Shaping an antibody against the ribonuclease P protein

The target is the protein component of ribonuclease P from Gammaproteobacteria, and the binder is an antibody Fv. All structures and binding effects here are computed, not measured in a laboratory.

Target sequence: MSAQTYGKTLRLLSPGDFKQVFDKATFRAPHQHFMLLACSNGLEHPRLGLVISKKNVRHAVNRNRIKRQVREYFRLHQQELPAIDCIFLARRGLDQVDSPTLVKQLQAQFKRLSKKALRDNP

Starting design: VH: QVQLQQSGAELMNPGASVKISCKSTGYNVTLYYIEWVKQRPGHGLEWMGEIKELYGWLNHNEKFKGKAIFTADASSNTAYMELSSLTSEDSAVYYCARRHTPGGKLEEYWGQGTLVTVSA VL: DVLMTQTPLSLPVSLGDQASISCRSSQTLLHTNGENFFEWYLQKPGQSPKLLIYKGSNRYSGVPDRVSGSGSGTDFTLKISRVEAEDLGVYYCFQNLHWGKTFGGGTKLEIK

Computed backbone of the complex, before any changes:
Amino acid sequence: MSAQTYGKTLRLLSPGDFKQVFDKATFRAPHQHFMLLACSNGLEHPRLGLVISKKNVRHAVNRNRIKRQVREYFRLHQQELPAIDCIFLARRGLDQVDSPTLVKQLQAQFKRLSKKALRDNP
Amino acid sequence: QVQLQQSGAELMNPGASVKISCKSTGYNVTLYYIEWVKQRPGHGLEWMGEIKELYGWLNHNEKFKGKAIFTADASSNTAYMELSSLTSEDSAVYYCARRHTPGGKLEEYWGQGTLVTVSA
Amino acid sequence: DVLMTQTPLSLPVSLGDQASISCRSSQTLLHTNGENFFEWYLQKPGQSPKLLIYKGSNRYSGVPDRVSGSGSGTDFTLKISRVEAEDLGVYYCFQNLHWGKTFGGGTKLEIK
Repeated sequence: MSAQTYGKTLRLLSPGDFKQVFDKATFRAPHQHFMLLACSNGLEHPRLGLVISKKNVRHAVNRNRIKRQVREYFRLHQQELPAIDCIFLARRGLDQVDSPTLVKQLQAQFKRLSKKALRDNP
Repeated sequence: QVQLQQSGAELMNPGASVKISCKSTGYNVTLYYIEWVKQRPGHGLEWMGEIKELYGWLNHNEKFKGKAIFTADASSNTAYMELSSLTSEDSAVYYCARRHTPGGKLEEYWGQGTLVTVSA
Repeated sequence: DVLMTQTPLSLPVSLGDQASISCRSSQTLLHTNGENFFEWYLQKPGQSPKLLIYKGSNRYSGVPDRVSGSGSGTDFTLKISRVEAEDLGVYYCFQNLHWGKTFGGGTKLEIK
């Protein structure tokens, strides 16, 4: 069932997609090890982009692991989110966070982001 | 009042590395997109890549991935580009530019350019 | 990579002439937000490039009214209603929507 797949329609695909979120970042949900930035997108579903730099997560195996975890979370919870373009930004120490903890943190921060987005888009 | 001051011209041997600096006045350089552009003598402009250090954002022209490394340092208010394994193809003027879109209005400033010459 | 094709490559003019420069992109530059991620630059000999137009049609600060940009998606035009000496140089189009952001090959605006 494609309603919970993470296909191209759910991804920020171009640098322009990222630039718009960065420039308009109306909704922010900061955390010690990552940040969520978002803006309304005018679509009927949310989209996700990832910025996981070598500066913040040194080893590629960890960057790929984190990418999979965040994408999996987003794929499974996409129907709980308003129509926003969202960027997940890694911060230092993220590679030391275990999977159950990261899932809890993602849940908390996406909920916070959603609350801010729904308040401003009645 | 915003200026980008690039480091001076470099004469380099083949196979060497060079690090070009781009020092900003005003607000911290890590808050902006810093673009890097190459121009060989008698040629057009070629976009190399960009960094927005605050967000860990890097975007490379695929041609320069592995050739150019972009960094930015808040304490010195300076962006850098390092070129490795220099060849005559790397002889060019290199520009940095600072971009920011406050309130939807673009602000953009360019450095003066840095000439890199790789001896044959 | 997105190809940015400028025409003409050279545009000889007399001062006071109207000038028109075209740029075609191999992919649409119109973002779903309704904005074109397309810019025009001018580079004079020995100088850094200077931004003239952003988002396809917005004049950058300090750019005179005689310089205008138009078009959307894949086809963009720069127009100068009355060419002055300060308009001479090489014009570049630029896309900043897609990976591998791309300049066009340039159009030299020069005196006949």

Heavy-chain residues carry H:, light-chain residues carry L:, and target residues have no prefix. Numbering is sequential along each chain.

The starting design straddles the target's helical stretch from P15 to K24. Light-chain loops meet its beginning and the preceding L13 and S14. Heavy-chain aromatics gather around F22 and reach the strand residues L37, V51 and L89, while H:E53 forms a salt bridge with K55. Each step makes substitutions in the incumbent, the best design so far.

1. What does L:N96F do in CDR-L3, where the asparagine only grazes G16? Predicted binding is improved, and the substitution is kept. The phenylalanine packs against K19, although H:E53 stops packing on K55. Lysine has a long hydrocarbon stem, which probably makes a good resting place for a ring.

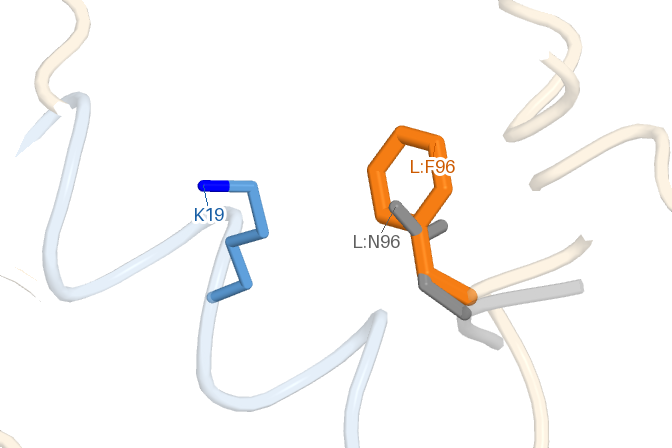
L:N96F beside K19, with the old side chain gray, the new one orange and target residues blue, as in the other close-ups. The close-ups each come from a single predicted structure, whose polar contacts are dashed; the text follows the consensus of the predictions, so the two can differ.

2. How does the same loop take L:L97N/L:H98Q? The leucine packs on G16 and hydrogen-bonds through its backbone to S14 and G16, while the histidine skims P15. The pair is predicted to be very harmful. No reliable binding pose emerges. Two polar amides may disturb the loop's fit, but their effects cannot be separated.

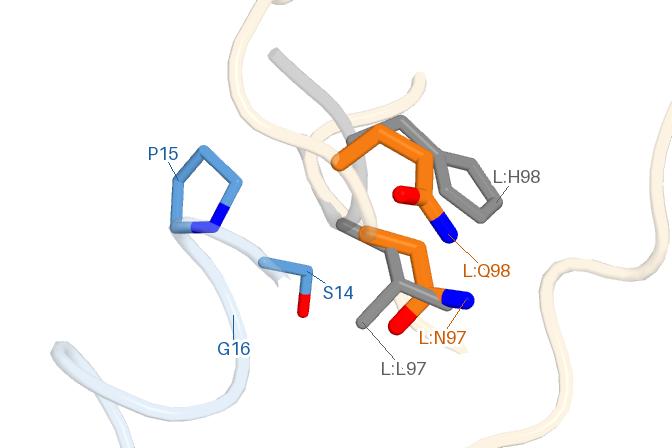
L:L97N/L:H98Q near S14, P15 and G16, with the variant overlaid on the earlier design's pose.

3. What comes of H:L31D/L:H31R? The CDR-H1 leucine has no lasting target contact, and the CDR-L1 histidine hydrogen-bonds to D17 and rests on Q20. Predicted binding is improved, so both carry forward. The arginine forms salt bridges with D17 and D85, despite sitting near the positive R47. The aspartate makes no steady contact, but the heavy chain gains packing on F22 and D23, while L:N33 lets go of Q20. Charge pairing may contribute, though neither substitution is tested alone.

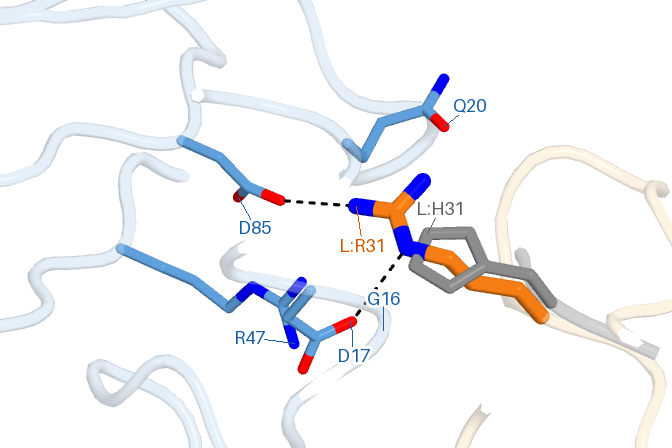
L:H31R among G16, D17, Q20, R47 and D85.

4. What happens with L:W99M? This CDR-L3 tryptophan packs on S14 and P15 and hydrogen-bonds to the backbone of L13. Predicted binding is sharply reduced, and the model cannot place the antibody with confidence. Methionine is hydrophobic too, but lacks the flat ring and its NH donor, which likely work together here.

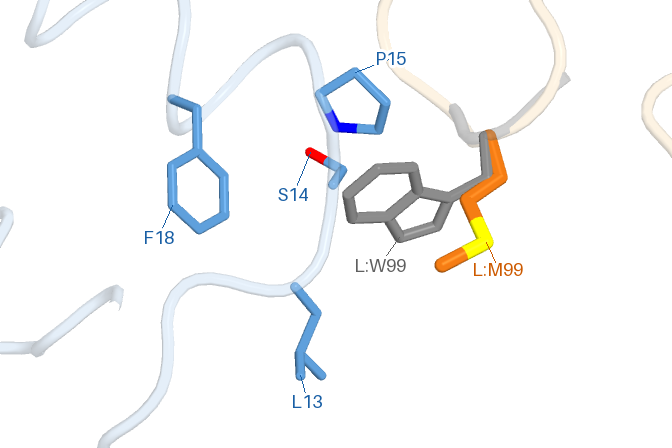
L:W99M beside L13, S14, P15 and F18.

5. How does L:R31H/L:F96S fare? The arginine pairs with D17 and D85, and the phenylalanine lies against K19. The combination is predicted to be harmful. Histidine keeps a hydrogen bond to D17 without the salt bridges, serine just brushes G16, and some heavy-chain packing on F22 disappears. Losing the ring that helped in step 1 plausibly accounts for part of the decline.

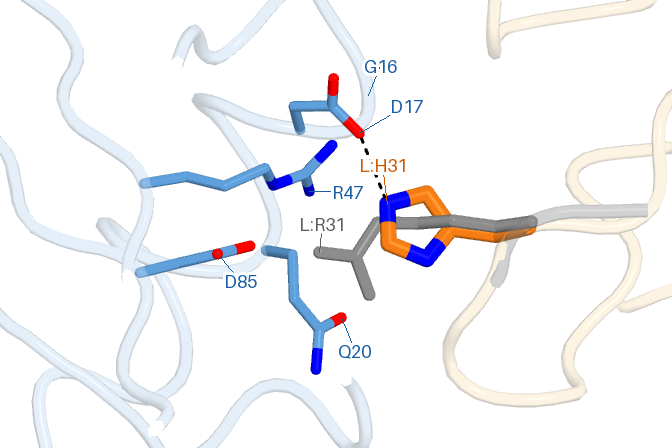
L:R31H with G16, D17, Q20, R47 and D85.

6. What is the effect of H:Y55N/L:T32A? The CDR-H2 tyrosine covers F22, L37 and L89, and the CDR-L1 threonine touches L43. Predicted binding is greatly reduced. There is no dependable pose to inspect. A short, polar asparagine seems a poor cover for that hydrophobic patch, though the lost threonine could matter too.

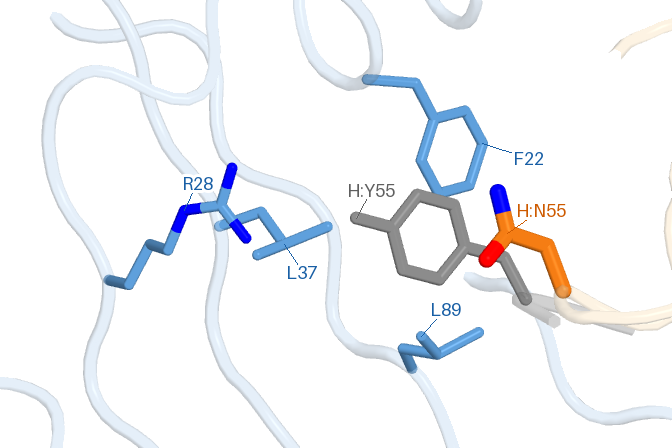
H:Y55N near F22, R28, L37 and L89.

7. Where does H:T101Y/L:K101H lead? The CDR-H3 threonine packs on D23, and the CDR-L3 lysine hardly reaches P15. This pair is predicted to be helpful and joins the incumbent. Tyrosine stays on D23, while histidine packs on P15 and hydrogen-bonds to K19. H:E50 gains a salt bridge with K19 and H:Y33 a hydrogen bond to D23, though some packing is lost, including that of L:F96 on K19. Removing a positive charge near K19 may help it settle among these partners.

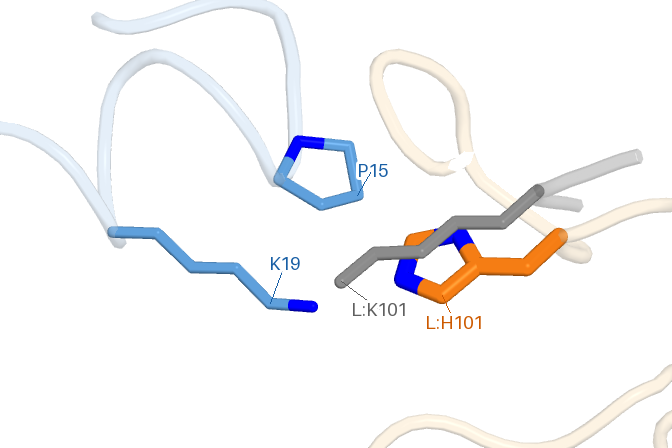
L:K101H beside P15 and K19.

8. What about H:G56K/L:R31W? The CDR-H2 glycine lies lightly against V51 and S53, and the arginine still bridges to D17 and D85. The pair is predicted to be severely harmful, leaving no trustworthy pose. Lysine may crowd a tight spot, or tryptophan may be too bulky for the polar site around D17.

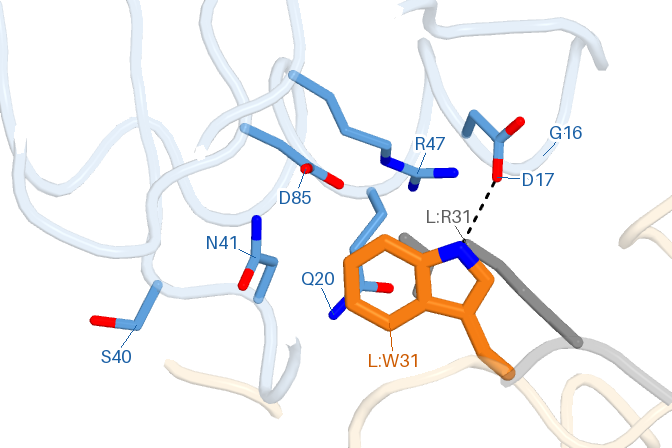
L:R31W near D17, Q20, R47 and D85.

9. How does the interface respond to L:E35Y/L:L97N? The CDR-L1 glutamate only brushes Q20, and the leucine holds S14 and G16 through its backbone. Predicted binding is reduced by a wide margin. Yet asparagine keeps both backbone bonds, and tyrosine grazes K24, so the contacts do not explain the drop. L:L97N also appeared in step 2, which makes it a suspect without isolating it.

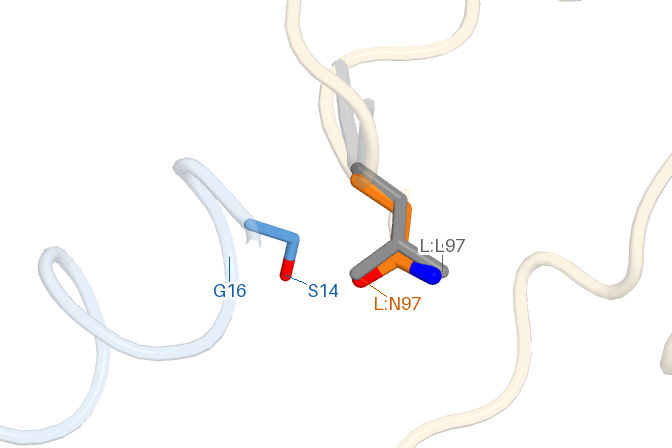
L:L97N next to S14 and G16.

10. What follows from H:Y33M/L:R31H? The CDR-H1 tyrosine packs on K19 and F22 and hydrogen-bonds to D23, while the arginine sits between its acidic partners and R47. Predicted binding is improved, giving a new incumbent. Methionine keeps the packing without the hydrogen bond. Histidine rests on G16 and bonds to D17, and L:N33 returns to Q20. A flexible methionine may fit more comfortably, but the credit stays with the pair. L:R31H was also part of the decline in step 5, so its companions evidently matter.

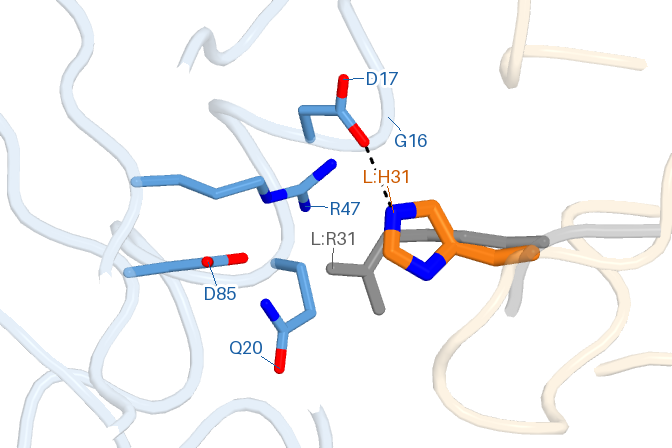
L:R31H shown with G16, D17, Q20, R47 and D85.

11. What does H:E50T/L:W99P bring? The CDR-H2 glutamate forms a salt bridge with K19, and the tryptophan contacts L13, S14 and P15. The combination is predicted to be strongly harmful. Threonine hydrogen-bonds to K19 and H:E35 takes over the salt bridge, but proline retains only P15. Since K19 still has partners, the missing tryptophan is the likelier cause, consistent with step 4.

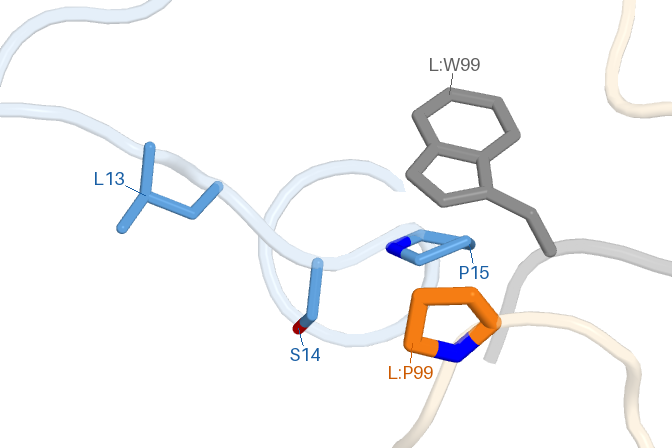
L:W99P beside L13, S14 and P15.

12. How does H:Y55I/L:H31R play out? The tyrosine spans F22, L37 and L89, and the histidine meets G16 and D17. Predicted binding is much reduced. Isoleucine reaches F22 and L89 but misses L37. Arginine pairs with D17 and again approaches R47, this time without a bridge to D85. Either could be costly, though step 6 also points toward a need for the broad ring.

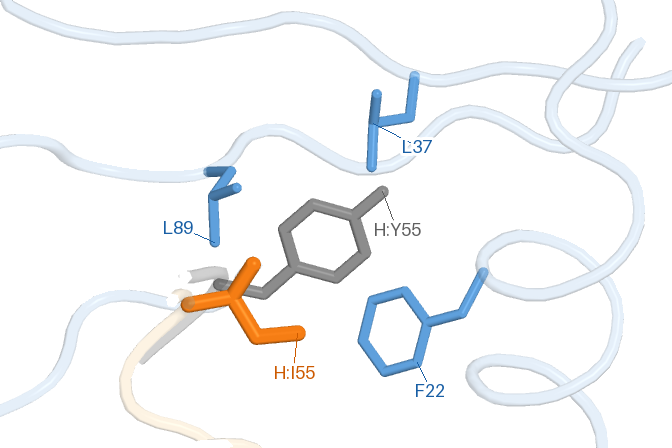
H:Y55I against F22, L37 and L89.

13. What does L:F96E change, now that the phenylalanine only skims P15, G16 and K19? Predicted binding is reduced. The glutamate does form a salt bridge with K19, but that lysine already has partners in the incumbent. Another may not repay the cost of shedding water from a charged group and giving up the ring's bulk.

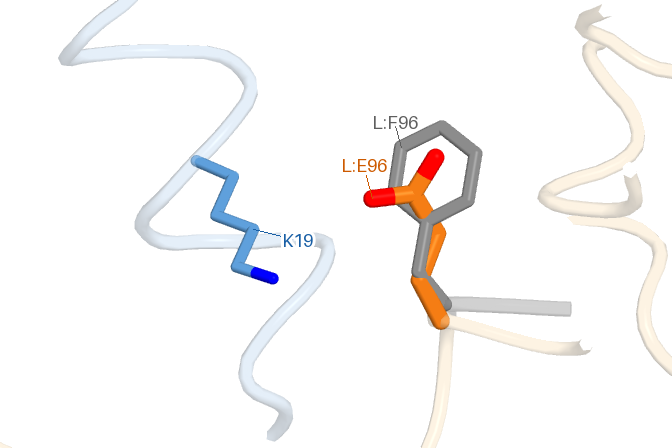
L:F96E beside K19.

14. And H:M33F/H:Y101T? The methionine packs on K19 and F22, and the tyrosine on D23. The pair is predicted to be harmful, so the incumbent stays. Both replacements touch the same target residues as before, leaving the cause unclear. A stiffer ring at H:33 or a smaller surface at H:101 might fit less closely.

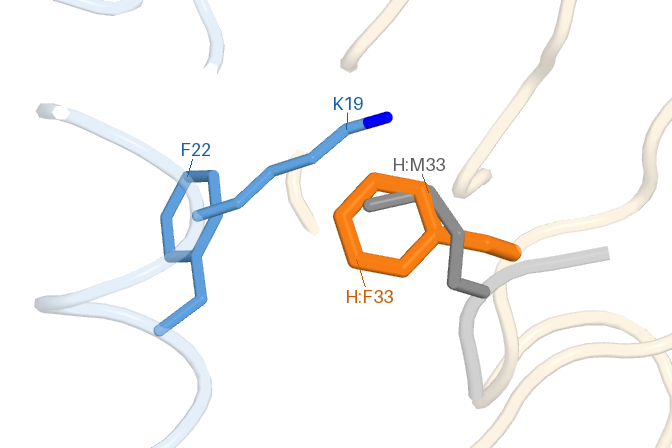
H:M33F against K19 and F22.

The best design overall comes from step 10, and its predicted binding is greatly improved over the start, with a confidently modelled interface. It carries H:L31D/H:Y33M/H:T101Y/L:N96F/L:K101H, with L:H31 back to its original identity.

Final design: VH: QVQLQQSGAELMNPGASVKISCKSTGYNVTDYMIEWVKQRPGHGLEWMGEIKELYGWLNHNEKFKGKAIFTADASSNTAYMELSSLTSEDSAVYYCARRHYPGGKLEEYWGQGTLVTVSA VL: DVLMTQTPLSLPVSLGDQASISCRSSQTLLHTNGENFFEWYLQKPGQSPKLLIYKGSNRYSGVPDRVSGSGSGTDFTLKISRVEAEDLGVYYCFQFLHWGHTFGGGTKLEIK

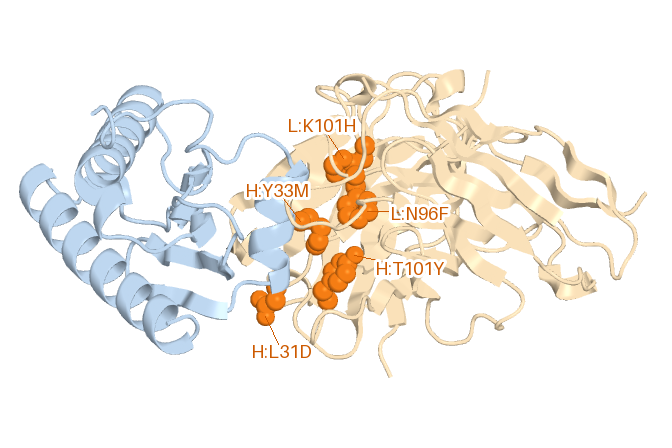
The final complex, with the target pale blue, the binder pale orange and side chains that differ from the start as orange spheres.

So what does this target want? The predictions favor broad aromatics at both ends of the helix. L:W99 covers S14 and P15 while bonding to L13, and H:Y55 and H:W57 cover the hydrophobic patch around F22. The backbone of L:L97 holds G16, and its leucine is best retained.

Around K19, the favored arrangement is a flexible hydrophobic H:M33, an acidic H:E50 and a hydrogen-bonding L:H101, with an aromatic L:F96 nearby. H:Y101 packs on D23. D17 takes a hydrogen-bond donor at L:31, with histidine or arginine suiting different backgrounds. The acidic H:E53 and L:E35 pair with K55 and K24.

The predictions argue against replacing L:W99 or putting an acid at L:96. With less certainty, since the substitutions came in pairs, they also discourage shrinking H:Y55, placing asparagine at L:97, and adding bulk at H:56 or tryptophan at L:31.